# Editing a minibinder against a Bacteroidaceae response regulator

The target was a response regulator transcription factor from Bacteroidaceae, possibly a single domain of it.

Target sequence: MKQIHPDDLHDKYLQELRFFHFVRRQPKTKRTDFYLANKLRIKDAQGNYQFVLHRLFYVPSPIGNSLWLALCVYTPWSFGFSGKSRVVHSVTGEMMELGSQEDAQILSDREKQILRLIDKGLMSKEIASQLSISVHTVSRHRQEILSKLQVKSSIEACRVAKELGIL

Starting binder sequence: MDVEEFVEELLRAIKKKFKLSKKRLKKLKKALEKIAKIIFKQGGKDGYYLVIIRIPPHKKVVVVIIKN

In silico complex, binder last:
């Protein structure tokens, strides 16, 4: 199903990013107690959009604090909430919205500093010189930024950080 | 389809991609059982489940279509 309405893709991505960090902030024993529910428009075989319930579940890694697998389950829309997304507590059924209030904490201050320099066009050696750290340390921070923003490139990282208001 | 069948379908598909220790398989199965119980409690009647399993952020690993 790669025919999600373009307008829904952006909101889905941001909500999934916020949910990824929400789950990582939970105690290890409670990380499987939540899922993200999205209302999406998906084009059917006749070219018509249908409402679909997308549920995202994380399976935490048994080693460390990483989230190993994401299960994305798609079924016809059957939930009753208004709006586009809710975090659902699996045990109680309680629903909550994830807004922007934690977005500023996705990256550390040093990571934001490095990303601003990347956005200005500086290369890793220039960043290392300006911050008085090794190029290896800059490289490690760049990889951590990509992981925290769930993107593959520095260009995408700058774009996402600007959308979150943290760049 | 019931919880156990759903979980076994997902495990079979995951095992094709990963060599997992008995300890990791046991933890994975337990997590999948919990998720399946949630899905079936609130799942749509008479339909198909499309399940995409991925390694965050973007790597797609397995696609499973399951008739409810």
């Amino acid at each position: 199903m790669k025919q999600i309405h373009p307008d829904d893709l952006h909101d889905k991505y941001l909500q999934e990013l916020r949910f990824f960090h929400f789950v990582r902030r939970q105690p290890k024993t409670k990380r499987t107690d939540f899922y993200l529910a999205n209302k999406l428009r998906i084009k059917d075989a006749q070219g018509n959009y249908q409402f679909v319930l997308h549920r995202l579940f994380y399976v935490p890694s048994p080693i460390g604090n990483s989230l190993w697998l994401a299960l994305c389950v798609y079924t016809p829309w059957s939930f009753g909430f208004s709006g586009k997304s809710r975090v659902v507590h699996s045990v109680t059924g309680e629903m909550m919205e994830l807004g922007s209030q934690e977005d500023a904490q996705i990256l550390s201050d040093r990571e934001k500093q490095i990303l601003r320099l990347i956005d200005k066009g500086l290369m890793s050696k220039e960043i290392a010189s300006q911050l008085s750290i090794s190029v290896h340390t800059v490289s490690r921070h760049r990889q951590e930024i990509l992981s925290k923003l769930q993107v593959k490139s520095s260009i995408e990282a700058c774009r996402v950080a600007k959308e979150l208001g943290i760049l | 389809m019931d919880v156990e069948e759903f979980v076994e379908e997902l495990l079979r598909a995951i095992k094709k991609k990963f060599k997992l220790s008995k300890k990791r398989l046991k933890k994975l199965k337990k997590a999948l059982e919990k998720i399946a119980k949630i899905i079936f409690k609130q799942g749509g009647k008479d339909g198909y489940y499309l399940v995409i399993i991925r390694i965050p952020p973007h790597k797609k690993v397995v696609v499973v279509i399951i008739k409810n």

All structures and binding effects described here were computed, not measured.

## The strand pairing and the second helix

Candidate 1 changed the binder by Q42N and L50T. What followed for predicted binding was no net effect. In a binder loop, the shorter N42 lost glutamine's hydrogen bond to target Y35 and only grazed target F79. On the first strand, T50 kept both the packing and the backbone hydrogen bond with target Y74. The starting design remained the running best.

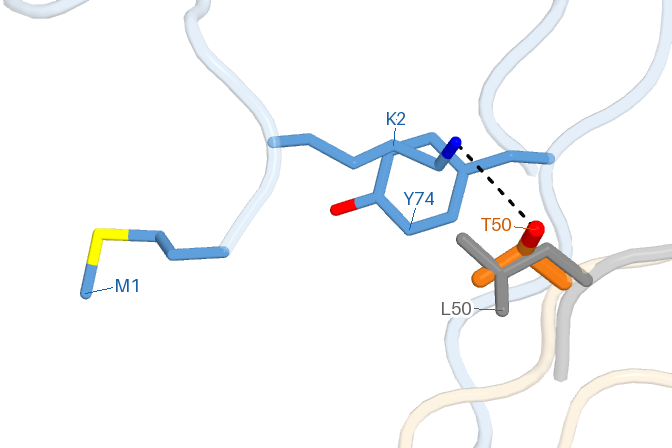
L50T beside target M1, K2 and Y74, with the old side chain gray, the new one orange and target residues blue, as in every close-up. Dashes in these pictures mark polar contacts in a single prediction; the discussion ignores those that don't recur across predictions.

Candidate 2 combined I39V, Y49R, I53E and R54L. Predicted direction for binding: none. Binder position 53 stopped packing against target L69 and L71, position 54 lost its salt bridge to target E16, and V39 no longer reached target R55. The binder shifted, and its residues 49, 51 and 53 took over the backbone bonds to target Y74, C72 and A70. This new strand register may have offset the losses. The edits were not kept.

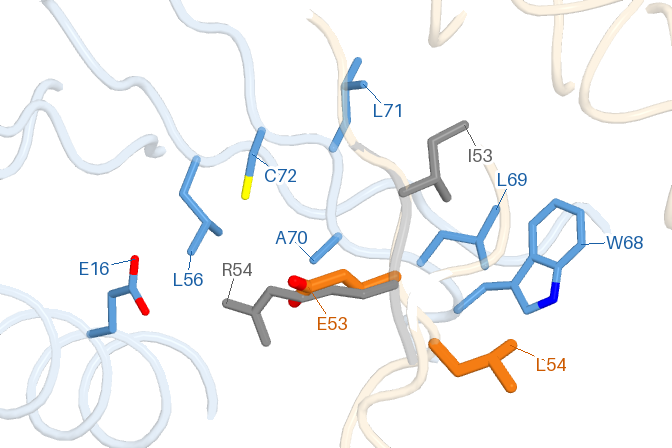
R54L and I53E with target E16, L56 and W68 through C72.

In candidate 3, the predicted outcome of I38T and Q42N for target engagement was an improvement. On the binder's second helix, the smaller, more polar T38 still lay against target Y35, F57 and S90, while N42 again gave up the bond to Y35. Binder F18 gained packing against target W68 and L69, and binder K41 bonded to the backbone of target V91. Since Q42N had brought no gain alongside L50T, I38T seemed the likelier contributor, though it was never tried alone. This became the running best.

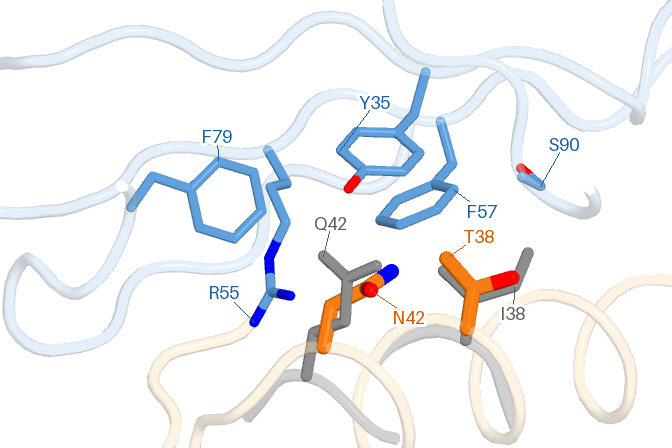
I38T and Q42N among target Y35, R55, F57, F79 and S90.

For candidate 4, with I39W, G43Q, P57L and H58S, the interface was predicted to bind far worse. Binder W39 touched target R55, F57 and V73 as isoleucine had, but neighboring T38 lost target F57, suggesting that the large ring crowded the helix. Binder S58 also lacked histidine's hydrogen bond to the backbone of target Q150, so the cause could not be pinned to one edit.

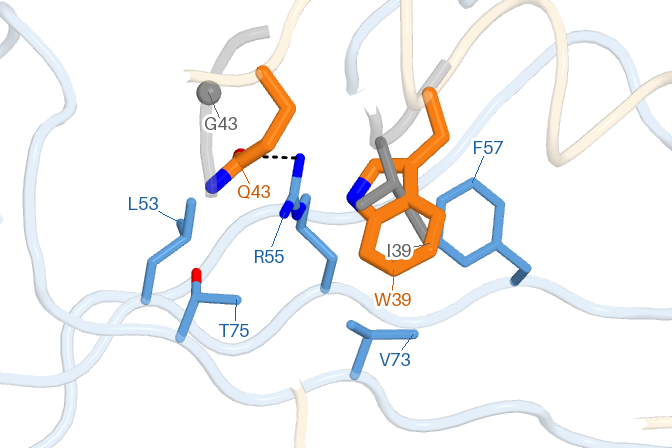
I39W and G43Q with target L53, R55, F57, V73 and T75.

Candidate 5, carrying L20I, L28I and L50T, was expected to bind less tightly than the running best. Binder I20 only brushed target W68, which leucine had packed against, and binder F18 lost that ring too. Binder I28 added target V59 and T50 added target K2, but these gains may not have made up for thinner cover over the tryptophan.

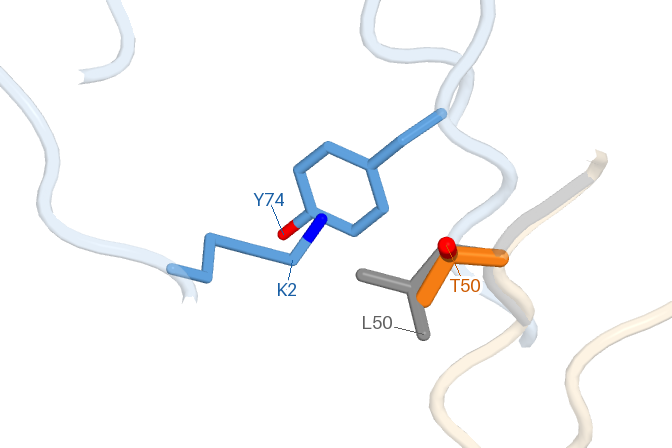
L50T next to target K2 and Y74.

## The loops flanking the first strand

Candidate 6 altered the binder by G47Q, I55D, P56L and P57I. What followed was an enhancement of modelled binding. Binder P56 had touched target Y58 and L69; L56 also reached L67, W68 and A70 and formed a backbone hydrogen bond with W68. Unlike proline, leucine has a backbone NH and readily adopts an extended shape, which plausibly lengthened the strand pairing. Binder position 57 moved from target Q150 to W68, D55 packed against target L69, and Q47 made no lasting contact. All four edits entered the running best.

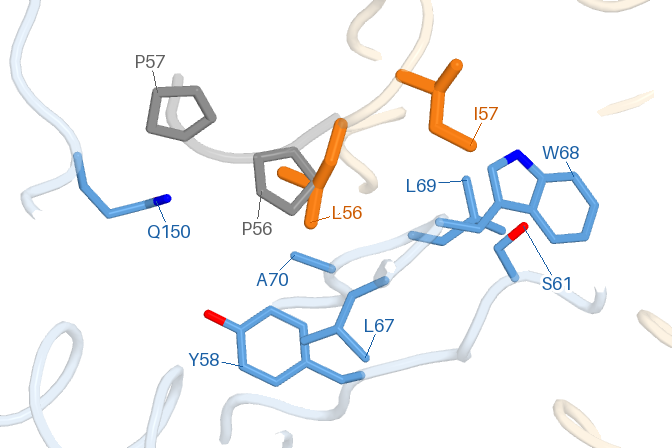
P56L and P57I with target Y58, S61, L67 through A70 and Q150.

Candidate 7 paired K41E with D46G. Direction of the computed change in binding: none. The binder lost the K41 bond to target V91 and the D46 packing against target T75. New hydrogen bonds from binder N42 and G43 to target S90 and R55 may have compensated. The running best stayed candidate 6.

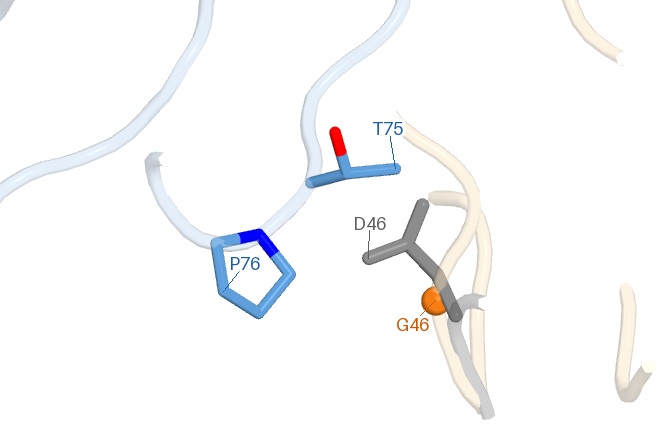
D46G near target T75 and P76.

In candidate 8, the predicted result of R24K and L50F was no change in engagement. On the binder's second helix, K24 packed against target P62 and W68, where arginine had only skimmed W68. Binder F50 repeated leucine's contacts with target Y74, so the aromatic ring appeared to add little. Neither edit was kept.

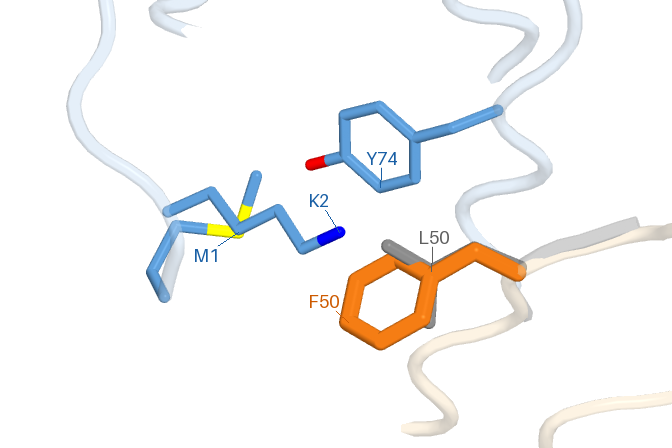
L50F beside target M1, K2 and Y74.

## The hydrophobic face of the target sheet

For candidate 9, with A31V, D46A, I53T and L56I, the modelled interface bound far worse. The binder adopted a different pose. Its T53 lost target L69 and L71, and I56 gave up the whole patch around target W68, backbone bond included, for a glancing contact with target Q150. Polarity at 53 and branching near the backbone at 56 were both plausible causes.

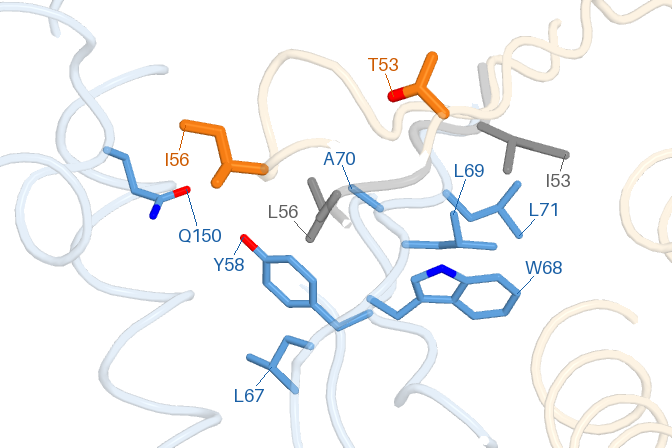
L56I and I53T with target Y58, L67 through L71 and Q150.

Candidate 10, carrying K41E and I53R, was expected to bind far less tightly than the running best. Binder R53 failed to reproduce isoleucine's packing against target L69 and L71, the pose shifted, and binder D46 and Y49 left target T75. K41E again removed the bond to target V91, but had been tolerated in candidate 7. That pointed to the long, charged arginine as a poor match for the target's leucines.

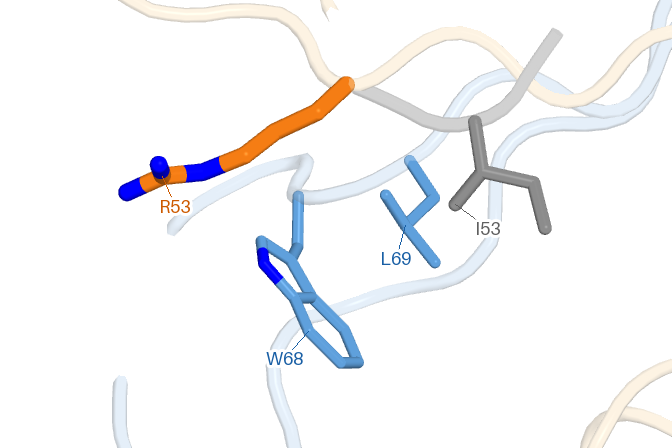
I53R near target W68 and L69, with the old binder laid onto the new pose.

Candidate 11 changed the binder by Y48L, I53V and R54N, with no net effect on predicted binding. Binder V53 still packed against target L69 and L71, suggesting that a slightly smaller branched hydrophobe sufficed. Binder N54 kept the backbone bond to target A70, and position 48 remained peripheral. The edits were set aside.

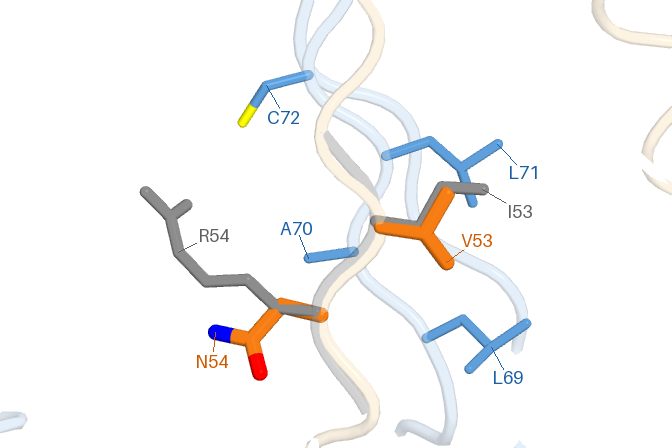
I53V and R54N along target L69 through C72.

Candidate 12 brought together R24V, I39F and I53A. Predicted direction for binding: downward. Binder A53 hardly reached target A70 and L71, as if too short to replace isoleucine. Binder F39 kept target R55 and V73 but lost F57. Either loss could have outweighed the new packing of binder V24 against target P62.

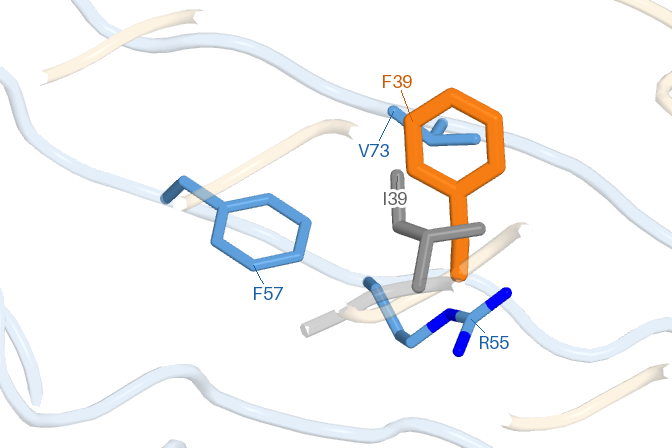
I39F with target R55, F57 and V73.

In candidate 13, the computed outcome of L20I, K41Q, L50I and I53K for engagement was a loss. Binder K53 left the target's leucines and sat near the like charge of target K12. The pose shifted, with binder I50 now against target L71 and V73, and binder I52 lost its backbone bond to target C72. Charge at binder position 53 had accompanied a shift each time, although in candidate 2 this carried no predicted penalty.

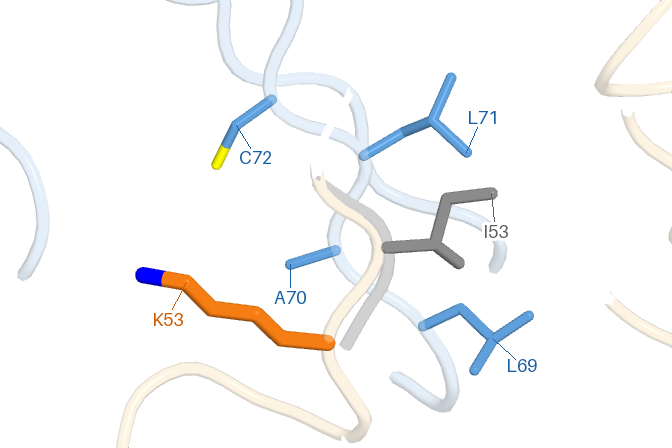
I53K along target L69 through C72.

## The first strand and the patches around target W68 and F57

For candidate 14, with L28M, I52F and D55V, the interface was computed to bind far worse. The edited residues kept their contacts, and binder M28 and F52 added target L69 and K2, respectively. However, binder L56 lost target A70 and I57 lost target W68. A disturbed loop was possible, but the contacts did not explain so large a drop.

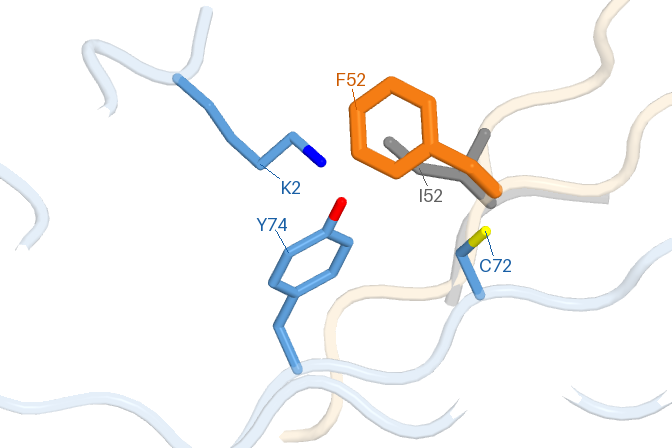
I52F beside target K2, C72 and Y74.

Candidate 15, carrying L10A, L50H, D55T and L56P, was expected to hold the target less tightly than the running best. Restoring proline at binder position 56 removed the backbone bond to target W68 and narrowed the packing to that residue, consistent with the reading of candidate 6. Binder T55 also lost target L69, and A10 lost a faint touch on target L71. A new hydrogen bond from binder H50 to target K2 apparently did not compensate.

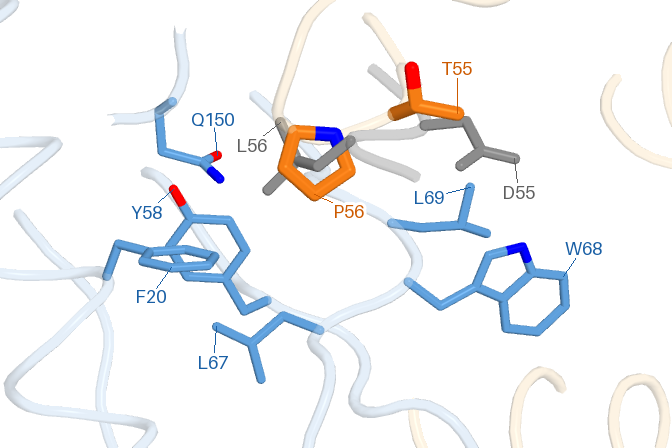
L56P and D55T with target F20, Y58, L67 through L69 and Q150, the old binder laid onto the new pose.

Candidate 16 altered the binder by K41Q and L56W. What followed was an impairment of predicted binding. Binder W56 kept the backbone bond to target W68 and reached target F20 and Q150, but lost A70, while binder Q41 lost the bond to target V91. Losing that bond had been tolerated in candidate 7, so tryptophan probably fitted less well than leucine despite its wider reach.

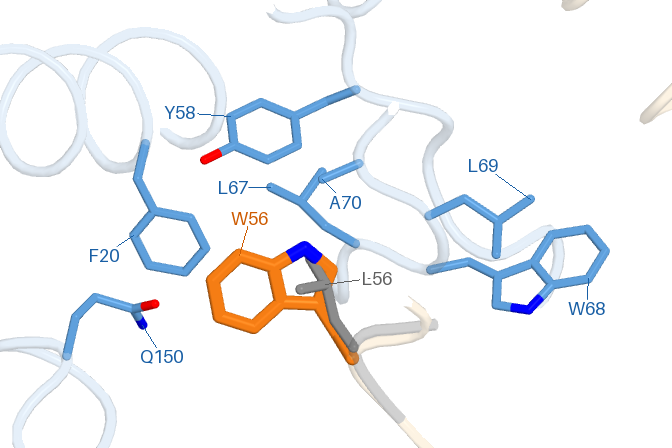
L56W among target F20, Y58, L67 through A70 and Q150.

Candidate 17 paired I39Y with D55V. Predicted direction for binding: steeply downward. Binder Y39 traded target F57 for T75, and binder A31 lost target V59. Binder V55 still touched target L69, but L56 lost target A70, as in candidate 14. Every candidate with D55V or an aromatic residue at 39 had fared poorly, so either edit could have been responsible.

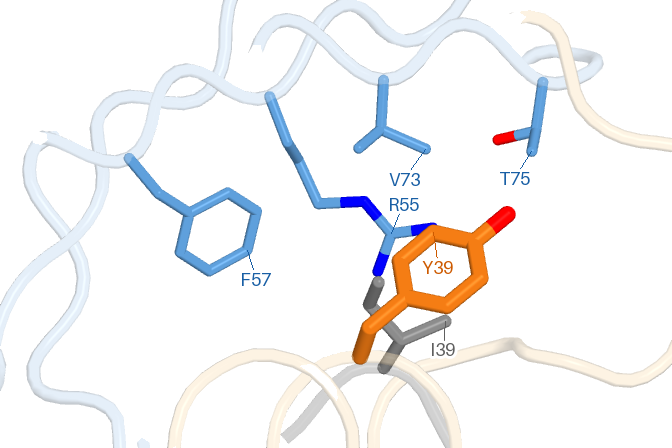
I39Y with target R55, F57, V73 and T75.

## The strand edge near target Y74

In candidate 18, the predicted outcome of L20I, D46G and L50T was improved engagement. Binder I20 stayed against target W68, G46 exchanged packing against target T75 for a light touch on P76, and T50 kept only the backbone bond to target Y74. Binder L28 and I52 gained target L69 and M1, respectively. Flexible glycine and strand-favoring threonine may have helped the strand settle. Yet each edit had appeared earlier without a gain, so the benefit seemed to depend on context. This became the running best.

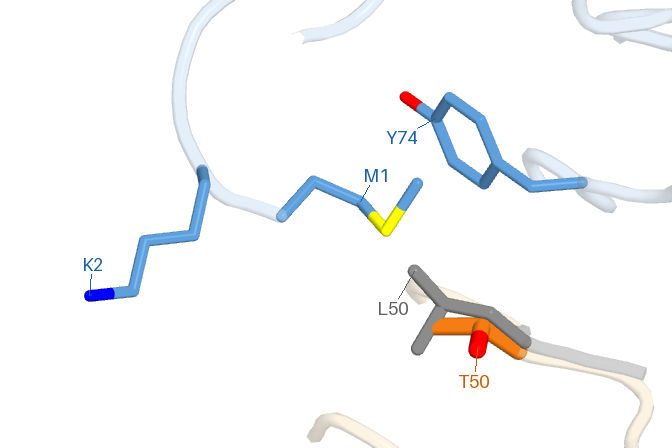
L50T with target M1, K2 and Y74.

For candidate 19, with G44H and V51I, the modelled interface bound no differently. Binder I51 packed against target L71 and V73 just as valine had, and H44 made no stable contact where glycine had grazed target T75 and P76. Neither edit was kept.

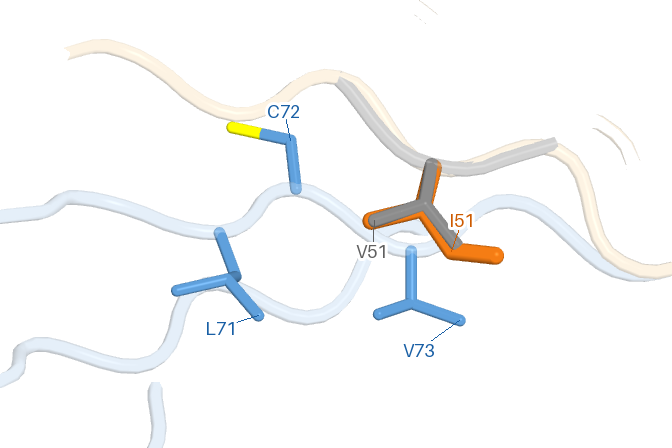
V51I against target L71, C72 and V73.

## The whole interface

Candidate 18 was the best overall and was predicted to bind far better than the start. It carried L20I, I38T, Q42N, D46G, G47Q, L50T, I55D, P56L and P57I.

Final binder sequence: MDVEEFVEELLRAIKKKFKISKKRLKKLKKALEKIAKTIFKNGGKGQYYTVIIRDLIHKKVVVVIIKN

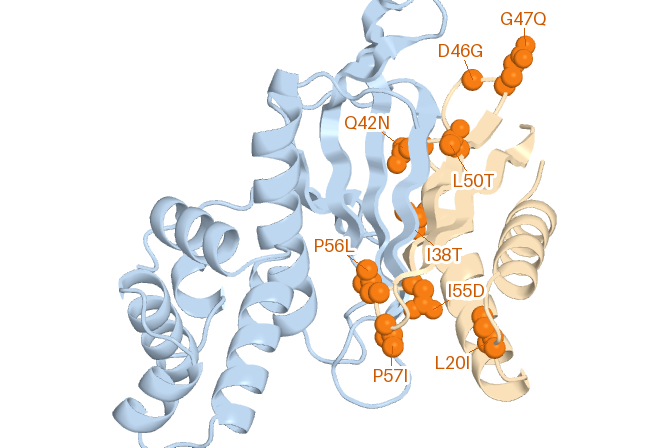
The final complex, with the target pale blue, the binder pale orange and side chains that differ from the start as orange spheres.

The predictions favored a binder that extended the target's sheet, with backbone bonds from binder positions 50, 52, 54 and 56 to target Y74, C72, A70 and W68. Side-chain identity seemed to matter less at 50 and 54. Valine or isoleucine suited binder positions 51 and 53, over target L69, L71 and V73. Leucine was favored at 56, with aliphatic residues at 20, 28 and 57 helping to cover target W68. On the binder's second helix, I35, T38 and I39 covered target F57, and K34 paired with target D33.

The predictions disfavored aromatic residues at binder position 39; alanine, threonine or a positive charge at 53; valine in place of aspartate at 55; and proline, isoleucine or tryptophan at 56. These preferences were inferred from combined edits, but together they favored intact strand pairing and medium-sized side chains over added bulk.